The target is a NusB/RsmB/TIM44 domain-containing protein from Alphaproteobacteria.

Target sequence: MDNKTKFKTRLAAVQLVSQQLINKEDIELLKVDFDNNYRNTKLEQNSEKITYNINFLSKIIGYYKKIKFENISIEIDKLINFKRNFAKWDTLNQAIILVSISEIRNSNKDKTKIILNDYLEISKFFVTTKETKLINSILDKLIYDKK

Starting binder sequence: SSIDNLILPVFKTQVDKGGDNEALNRTLRRLRKFLKFTKDPDSIKRAKKLIKKVKELIKENEKQ

Computed backbone of the complex, before any changes:
């Protein structure tokens, strides 16, 4: 699987988790709907098809389901002196952190930098440079600092 | 591009969520940043449509 397909699949995972955090729906139902009704379709007549790897997406969502929001929130709140608790953050920032840490913690350690770089590049489409730097700092602490 | 088609649903979800003007202005800044990166005409058109919606929501909140 090429790097562009991995990137797009990670982006799809961020979208699904962002939807779940807002709508509180079953993440597996959201994935089934995305796979059946958006994958290989065009959003506009002249646009490219939406493509990603369905099996890799299932794997990432599986990792996400293993983590508990409350546990990650406690970890983050202990690691930083941020004015607002993680649970109060914007859902898009939450989704990026939750998806990335789930994949990193369930992958070989030699892939950590590659995976981290992909999620930081994904964040640049959505959030400010300041927010991307904050996400990088938080993920670095979650990955490398002892609890 | 196919990447844009995965990005734009995320923005639409954030716009549909709505919220107070702090949240809406955050979404607006994110959409404007996306416009700096995207070159696809259809993606530009869709992002501008979302921006118009966010500005309308901000104005609705300010009338209260």
């Amino acid at each position: 699987m090429d790097n562009k397909t991995k990137f797009k699949t990670r982006l799809a995972a961020v979208q699904l988790v962002s939807q779940q955090l807002i709508n509180k729906e079953d993440i597996e139902l959201l994935k089934v709907d995305f796979d059946n009704n958006y994958r290989n379709t065009k959003l506009e007549q002249n646009s490219e098809k939406i493509t990603y790897n369905i099996n890799f997406l299932s794997k990432i969502i599986g990792y996400y389901k293993k983590i508990k929001f409350e546990n990650i929130s406690i970890e983050i709140d202990k690691l930083i002196n941020f004015k607002r608790n993680f649970a109060k953050w914007d859902t898009l920032n939450q989704a990026i952190i939750l998806v990335s840490i789930s994949e990193i913690r369930n992958s070989n350690k030699d892939k950590t930098k590659i995976i981290l770089n992909d999620y930081l590049e994904i964040s640049k489409f959505f959030v400010t440079t300041k927010e991307t730097k904050l996400i990088n700092s938080i993920l670095d602490k979650l990955i490398y600092d002892k609890k | 591009s196919s990447i844009d088609n995965l990005i734009l649903p995320v923005f639409k979800t954030q716009v549909d969520k709505g919220g107070d003007n702090e949240a809406l202005n955050r979404t607006l800044r994110r959409l404007r940043k996306f416009l700096k990166f995207t070159k696809d005409p259809d993606s530009i058109k869709r992002a501008k449509k979302l921006i118009k919606k966010v500005k309308e929501l901000i104005k609705e909140n300010e009338k209260q």

Every structure and outcome here is a model's prediction, plausible but never measured.

What affinity change is expected for the binder mutant K33D? None to speak of, so the starting sequence remains the working design. On the binder's second helix, lysine hydrogen-bonds to the backbone of target K124 and V127. Aspartate instead touches target T128 and bonds to the backbone of T129, suggesting that either charge can serve.

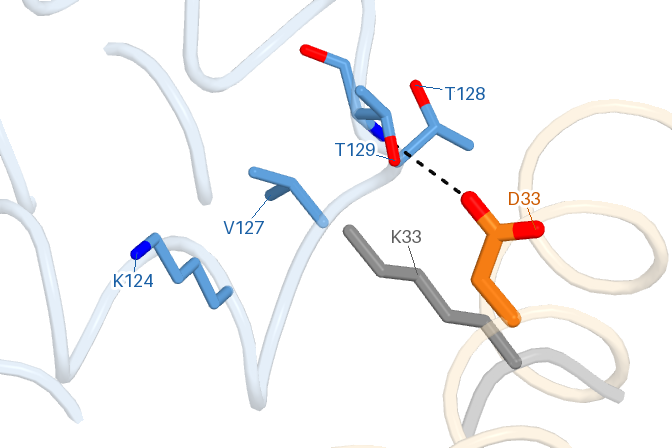
K33D beside target K124, V127, T128 and T129, with the old side chain gray, the new one orange and the target's residues blue. Here and below, any dashes link polar atoms that lie close in one sampled model; the discussion ignores those that don't recur across predictions.

What is the predicted verdict on Q14H? Neutral, and it is set aside. This first-helix glutamine hydrogen-bonds to target S18, whereas histidine rests against target I22 and L92. The new packing may offset the lost bond.

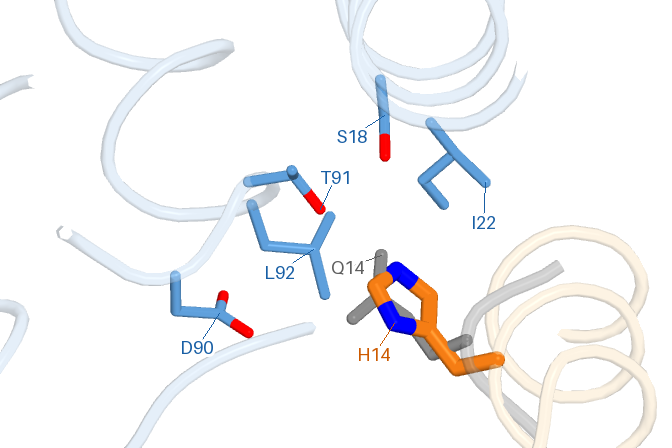
Q14H with target S18, I22 and L92.

Will S2N let the binder engage the target more strongly? No, about as strongly in the model, so serine stays. Near the start of the first helix, asparagine gives up serine's hydrogen bond to target K8 but gains one to the backbone of target K49. The binder's backbone still bonds to target E48.

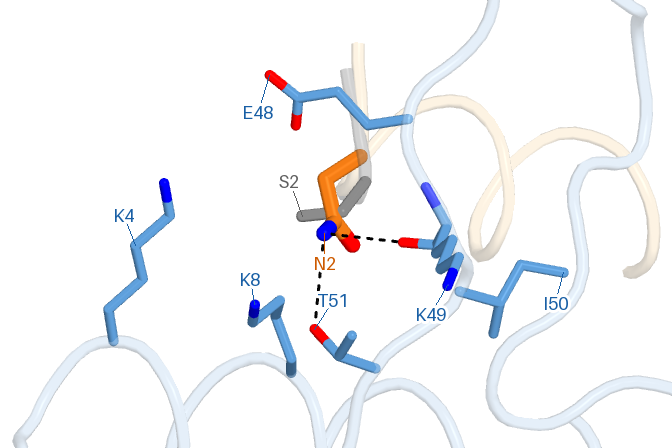
S2N with target K8, E48 and K49.

Does K33V loosen the binder's hold? Yes, the predicted hold is greatly reduced. The mutant cannot be placed reliably, leaving its contacts unknown. Unlike lysine or aspartate, valine has no side-chain group that can hydrogen-bond to the target's backbone, which may explain the loss.

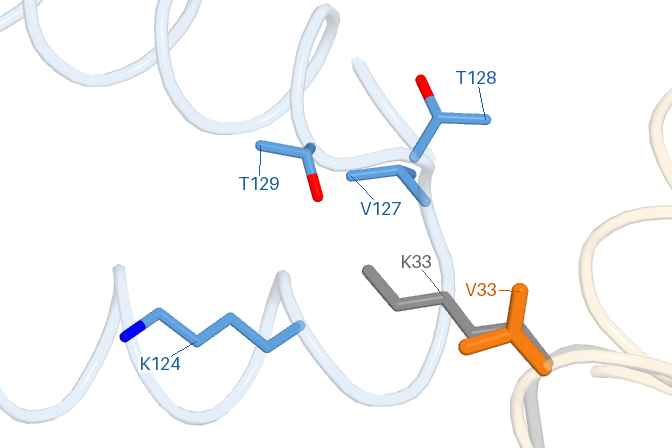
K33V laid onto the earlier design's pose, near target K124 and V127.

Is S1L a gain or a loss for binding? A predicted loss. Serine at the binder's tip only grazes target E48, and leucine finds no lasting partner. Binder S2 trades its backbone bond to E48 for a side-chain one, but the contacts offer no clear cause.

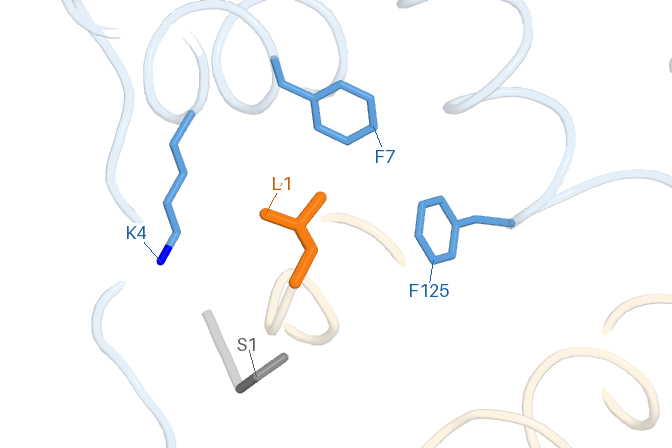
S1L near target K4, F7 and F125, with the old binder laid onto the new pose.

Could you tell me whether I7W improves affinity? No, computed affinity drops sharply. This first-helix isoleucine nestles against target L11, F125 and F126. The mutant has no trustworthy pose, but tryptophan is probably too bulky for that hydrophobic patch.

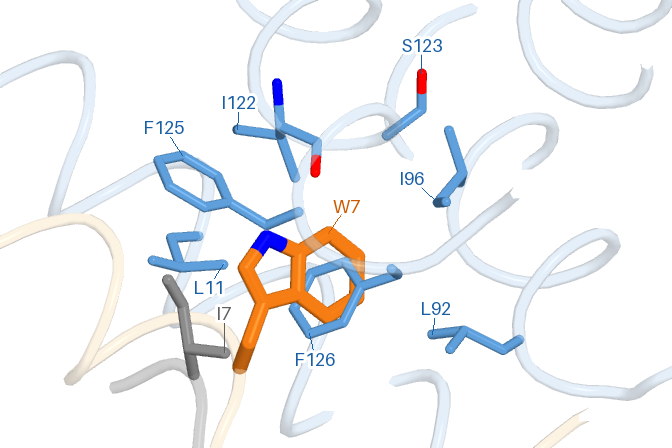
I7W laid onto the earlier design's pose, among target L11, F125 and F126.

How is affinity expected to change with Q14K? Hardly at all, and glutamine stays. Lysine replaces the bond to target S18 with a salt bridge to target D90 and a hydrogen bond to T91. Binder K17 loses its own bond to T91, so the gains and losses may cancel.

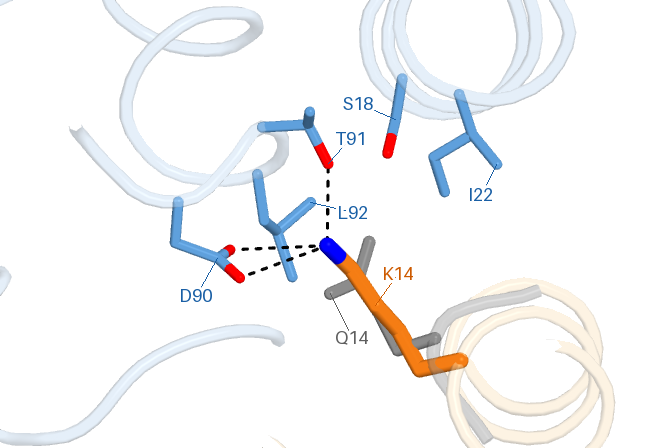
Q14K with target S18, D90 and T91.

What is the model's verdict on K33I? Strongly detrimental, again without a reliable pose. Isoleucine, like valine, cannot replace lysine's hydrogen bonds to the backbone of target K124 and V127. The position seems to need a polar side chain.

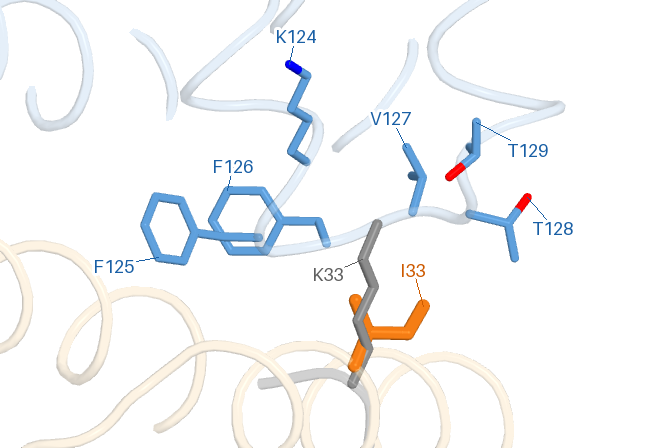
K33I beside the target stretch from K124 to T129.

Will L6W make the binder engage more strongly? No, less strongly, by prediction. This first-helix leucine lies among target K8, L11, A12, F34 and I50. Tryptophan leaves K8 and F34, reaches T51 and Y52, and bonds through its backbone to target Q15. Binder S2 and I3 also lose touch with K8, suggesting that the large ring unsettles its neighbours.

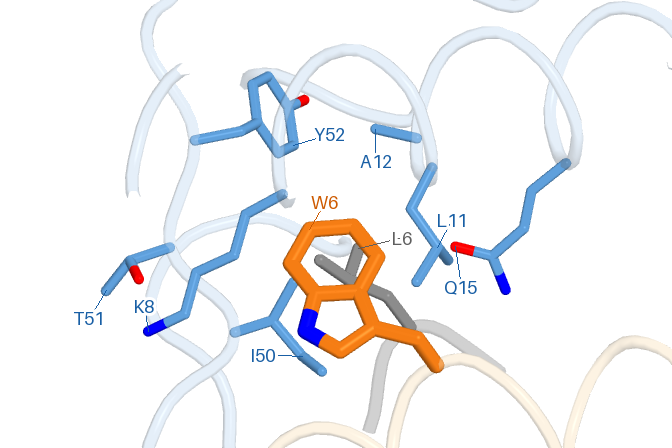
L6W with target K8, L11, A12, Q15, I50, T51 and Y52.

Does Q14T reduce how well the binder holds on? Yes, the modelled hold weakens, and the pose is uncertain. Threonine may be too short to reach target S18, as glutamine does, or the alternative partners that histidine and lysine find.

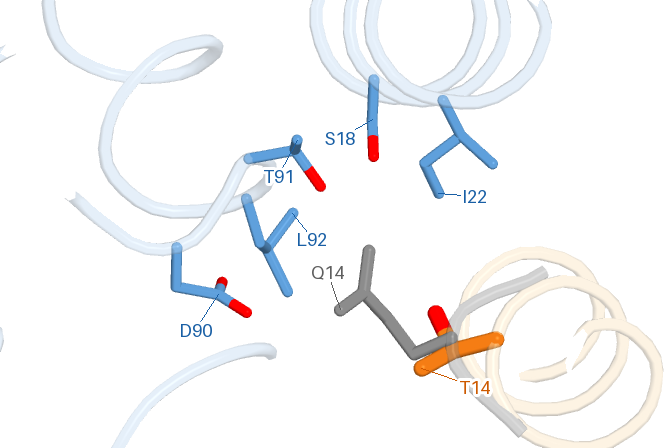
Q14T with target S18, I22, D90, T91 and L92.

Would you call S2A a gain or a loss? Seemingly a wash for predicted binding, so it is not kept. Alanine cannot make serine's hydrogen bond to target K8, yet it retains the packing and backbone bond with target E48. The serine hydroxyl appears dispensable.

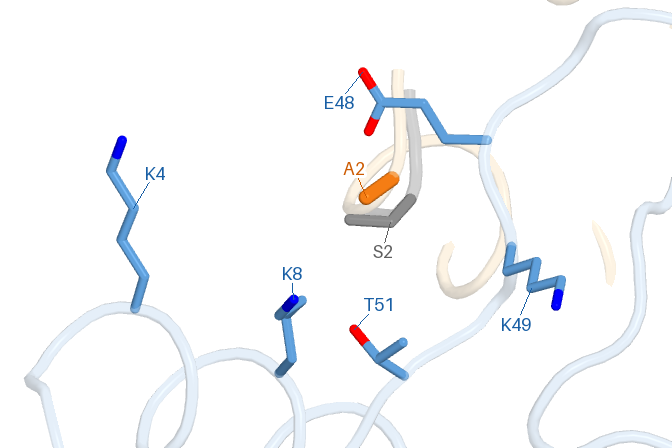
S2A with target K8 and E48.

Does I3V improve the binder's affinity? Yes, predicted affinity improves, and this mutant becomes the working design. In the first helix, isoleucine touches target F7, K8 and F125, while valine here keeps only F125. Binder S2 shifts its hydrogen bond from target K8 to K4. The smaller side chain may let the helix settle better, though the contacts do not establish that.

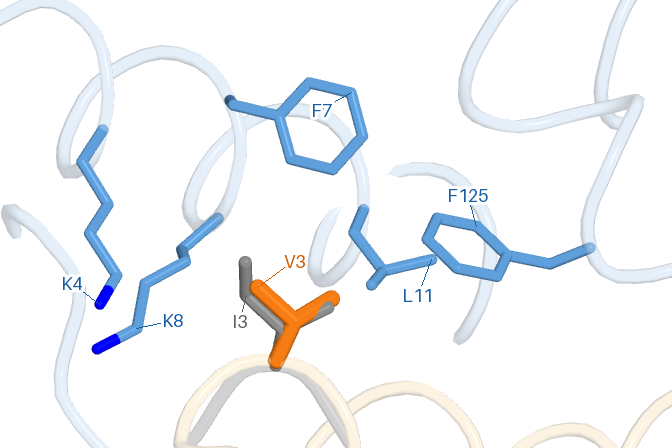
I3V with target K4, F7, K8 and F125.

What affinity change is expected on adding F11I? An increase, so it joins I3V in the working design. Both side chains lean on target F126 from the first helix, showing that this contact needs no aromatic ring. Elsewhere, binder R30 loses its salt bridge to target E131 and binder R46 loses some packing, so the contacts leave the gain unexplained.

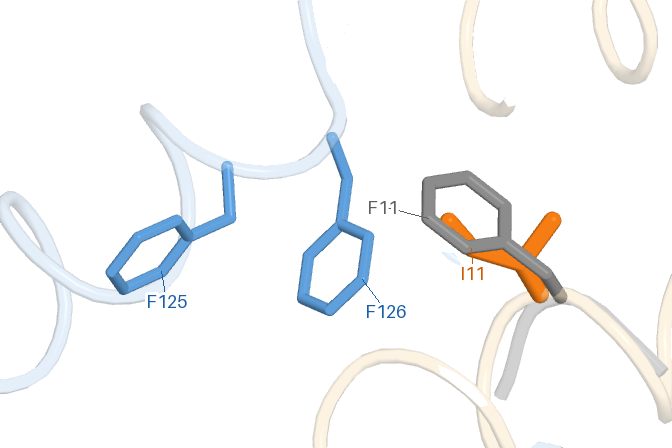
F11I beside target F125 and F126.

And the computed verdict on S2E? Neutral, leaving the working design unchanged. Glutamate swaps serine's hydrogen bond to target K4 for a salt bridge to target K8, but also sits near the negative target E48. Attraction and repulsion may balance.

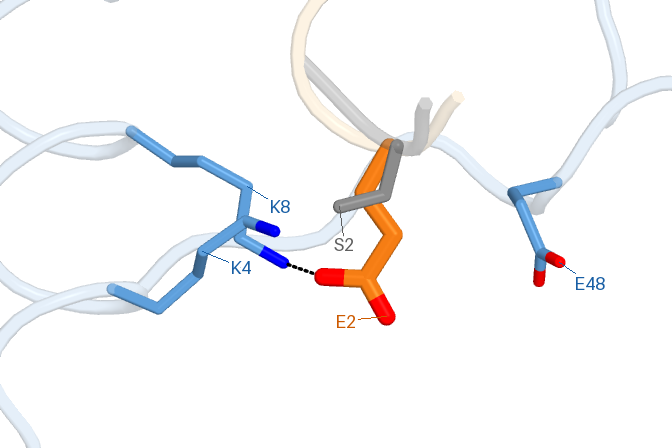
S2E with target K4, K8 and E48.

Will P9I let the binder engage more strongly? Yes, more strongly in the model, and the substitution is carried forward. Proline touches only target L43, while isoleucine also reaches target Q15, F34 and Y38, probably filling a largely hydrophobic hollow. Removing proline may also steady the first helix by restoring a backbone hydrogen-bond donor.

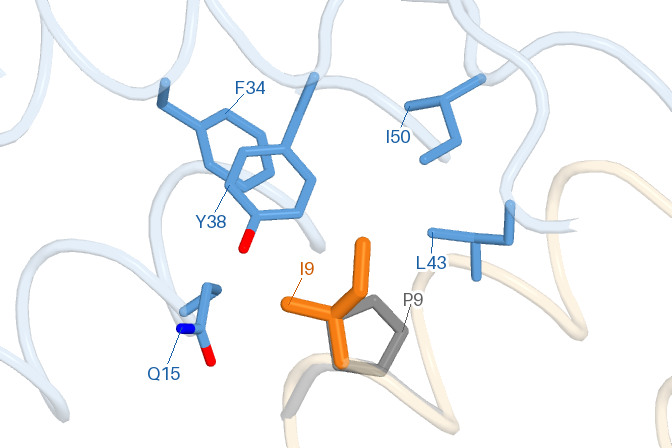
P9I with target Q15, F34, Y38 and L43.

Does T13L weaken the binder's hold? Yes, the predicted hold is much reduced. This first-helix threonine hydrogen-bonds to target Q15 and rests against Q19. Leucine touches target S18, Q19 and I22 but cannot make that bond, and binder V3 slips off target F125. This mostly polar spot seems to suit a small hydrogen-bonding side chain.

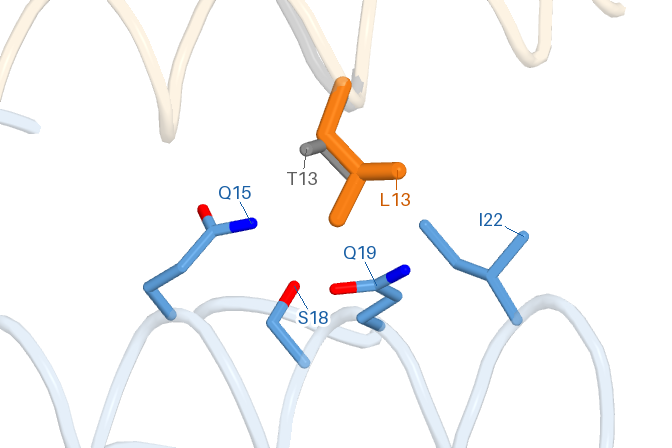
T13L with target Q15, S18, Q19 and I22.

Is I9A a gain or a loss for binding? A large predicted loss. Alanine only brushes target Q15 and abandons F34, Y38 and L43. Since alanine favors helices, the benefit of isoleucine probably comes from filling this space more than from simply removing proline.

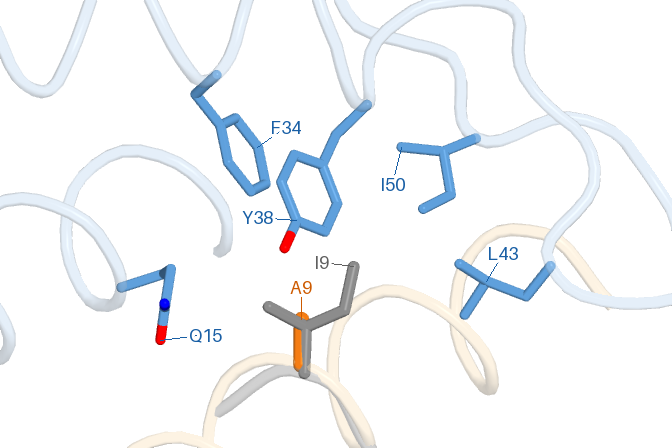
I9A with target Q15, F34, Y38 and L43.

Can you tell me whether I7L improves affinity? No, computed affinity is steady, and isoleucine stays. Leucine keeps the contacts with target F125 and F126 and adds L11, while binder V3 loses F125. The patch seems to accept either medium-sized aliphatic side chain, though not the bulk of tryptophan.

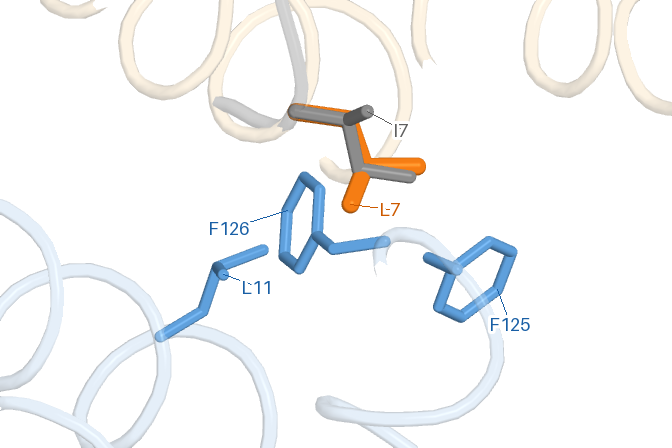
I7L with target L11, F125 and F126.

The best design overall carries I3V/P9I/F11I. It has a confidently modelled interface and is predicted to bind far better than the start.

Final binder sequence: SSVDNLILIVIKTQVDKGGDNEALNRTLRRLRKFLKFTKDPDSIKRAKKLIKKVKELIKENEKQ

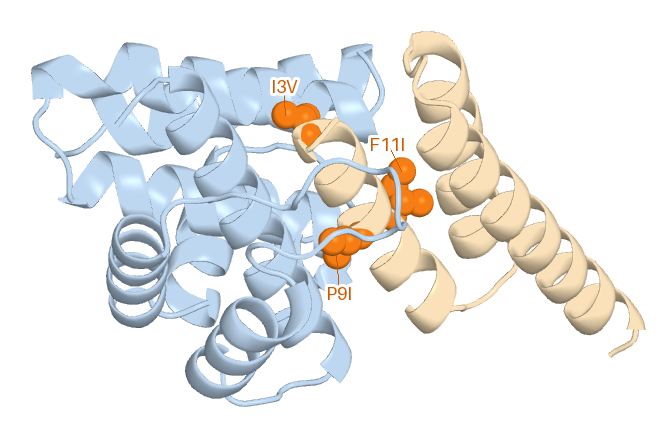
The final complex, with the target pale blue, the binder pale orange and the side chains that differ from the start as orange spheres.

For this target, the predictions favor a first helix lined with moderately sized aliphatic side chains. Binder L6 sits against target L11, F34 and I50, while I9 covers target Q15, F34, Y38 and L43. Binder V3, I7, V10 and I11 gather around target F125 and F126, with leucine an equal choice at position 7.

Around that core, the predictions favor polar groups: threonine at binder position 13 to bond with target Q15, and lysine or aspartate at 33 to bond with the target's backbone. Binder position 14 accepts glutamine, histidine or lysine, and position 2 tolerates every substitution tried. Binder R26 and R30 form salt bridges with target D90, as R46 does with target E44, though their importance is untested.

The choices the predictions disfavor in the binder are tryptophan at 6 or 7, alanine or proline at 9, leucine at 1 or 13, threonine at 14, and valine or isoleucine at 33.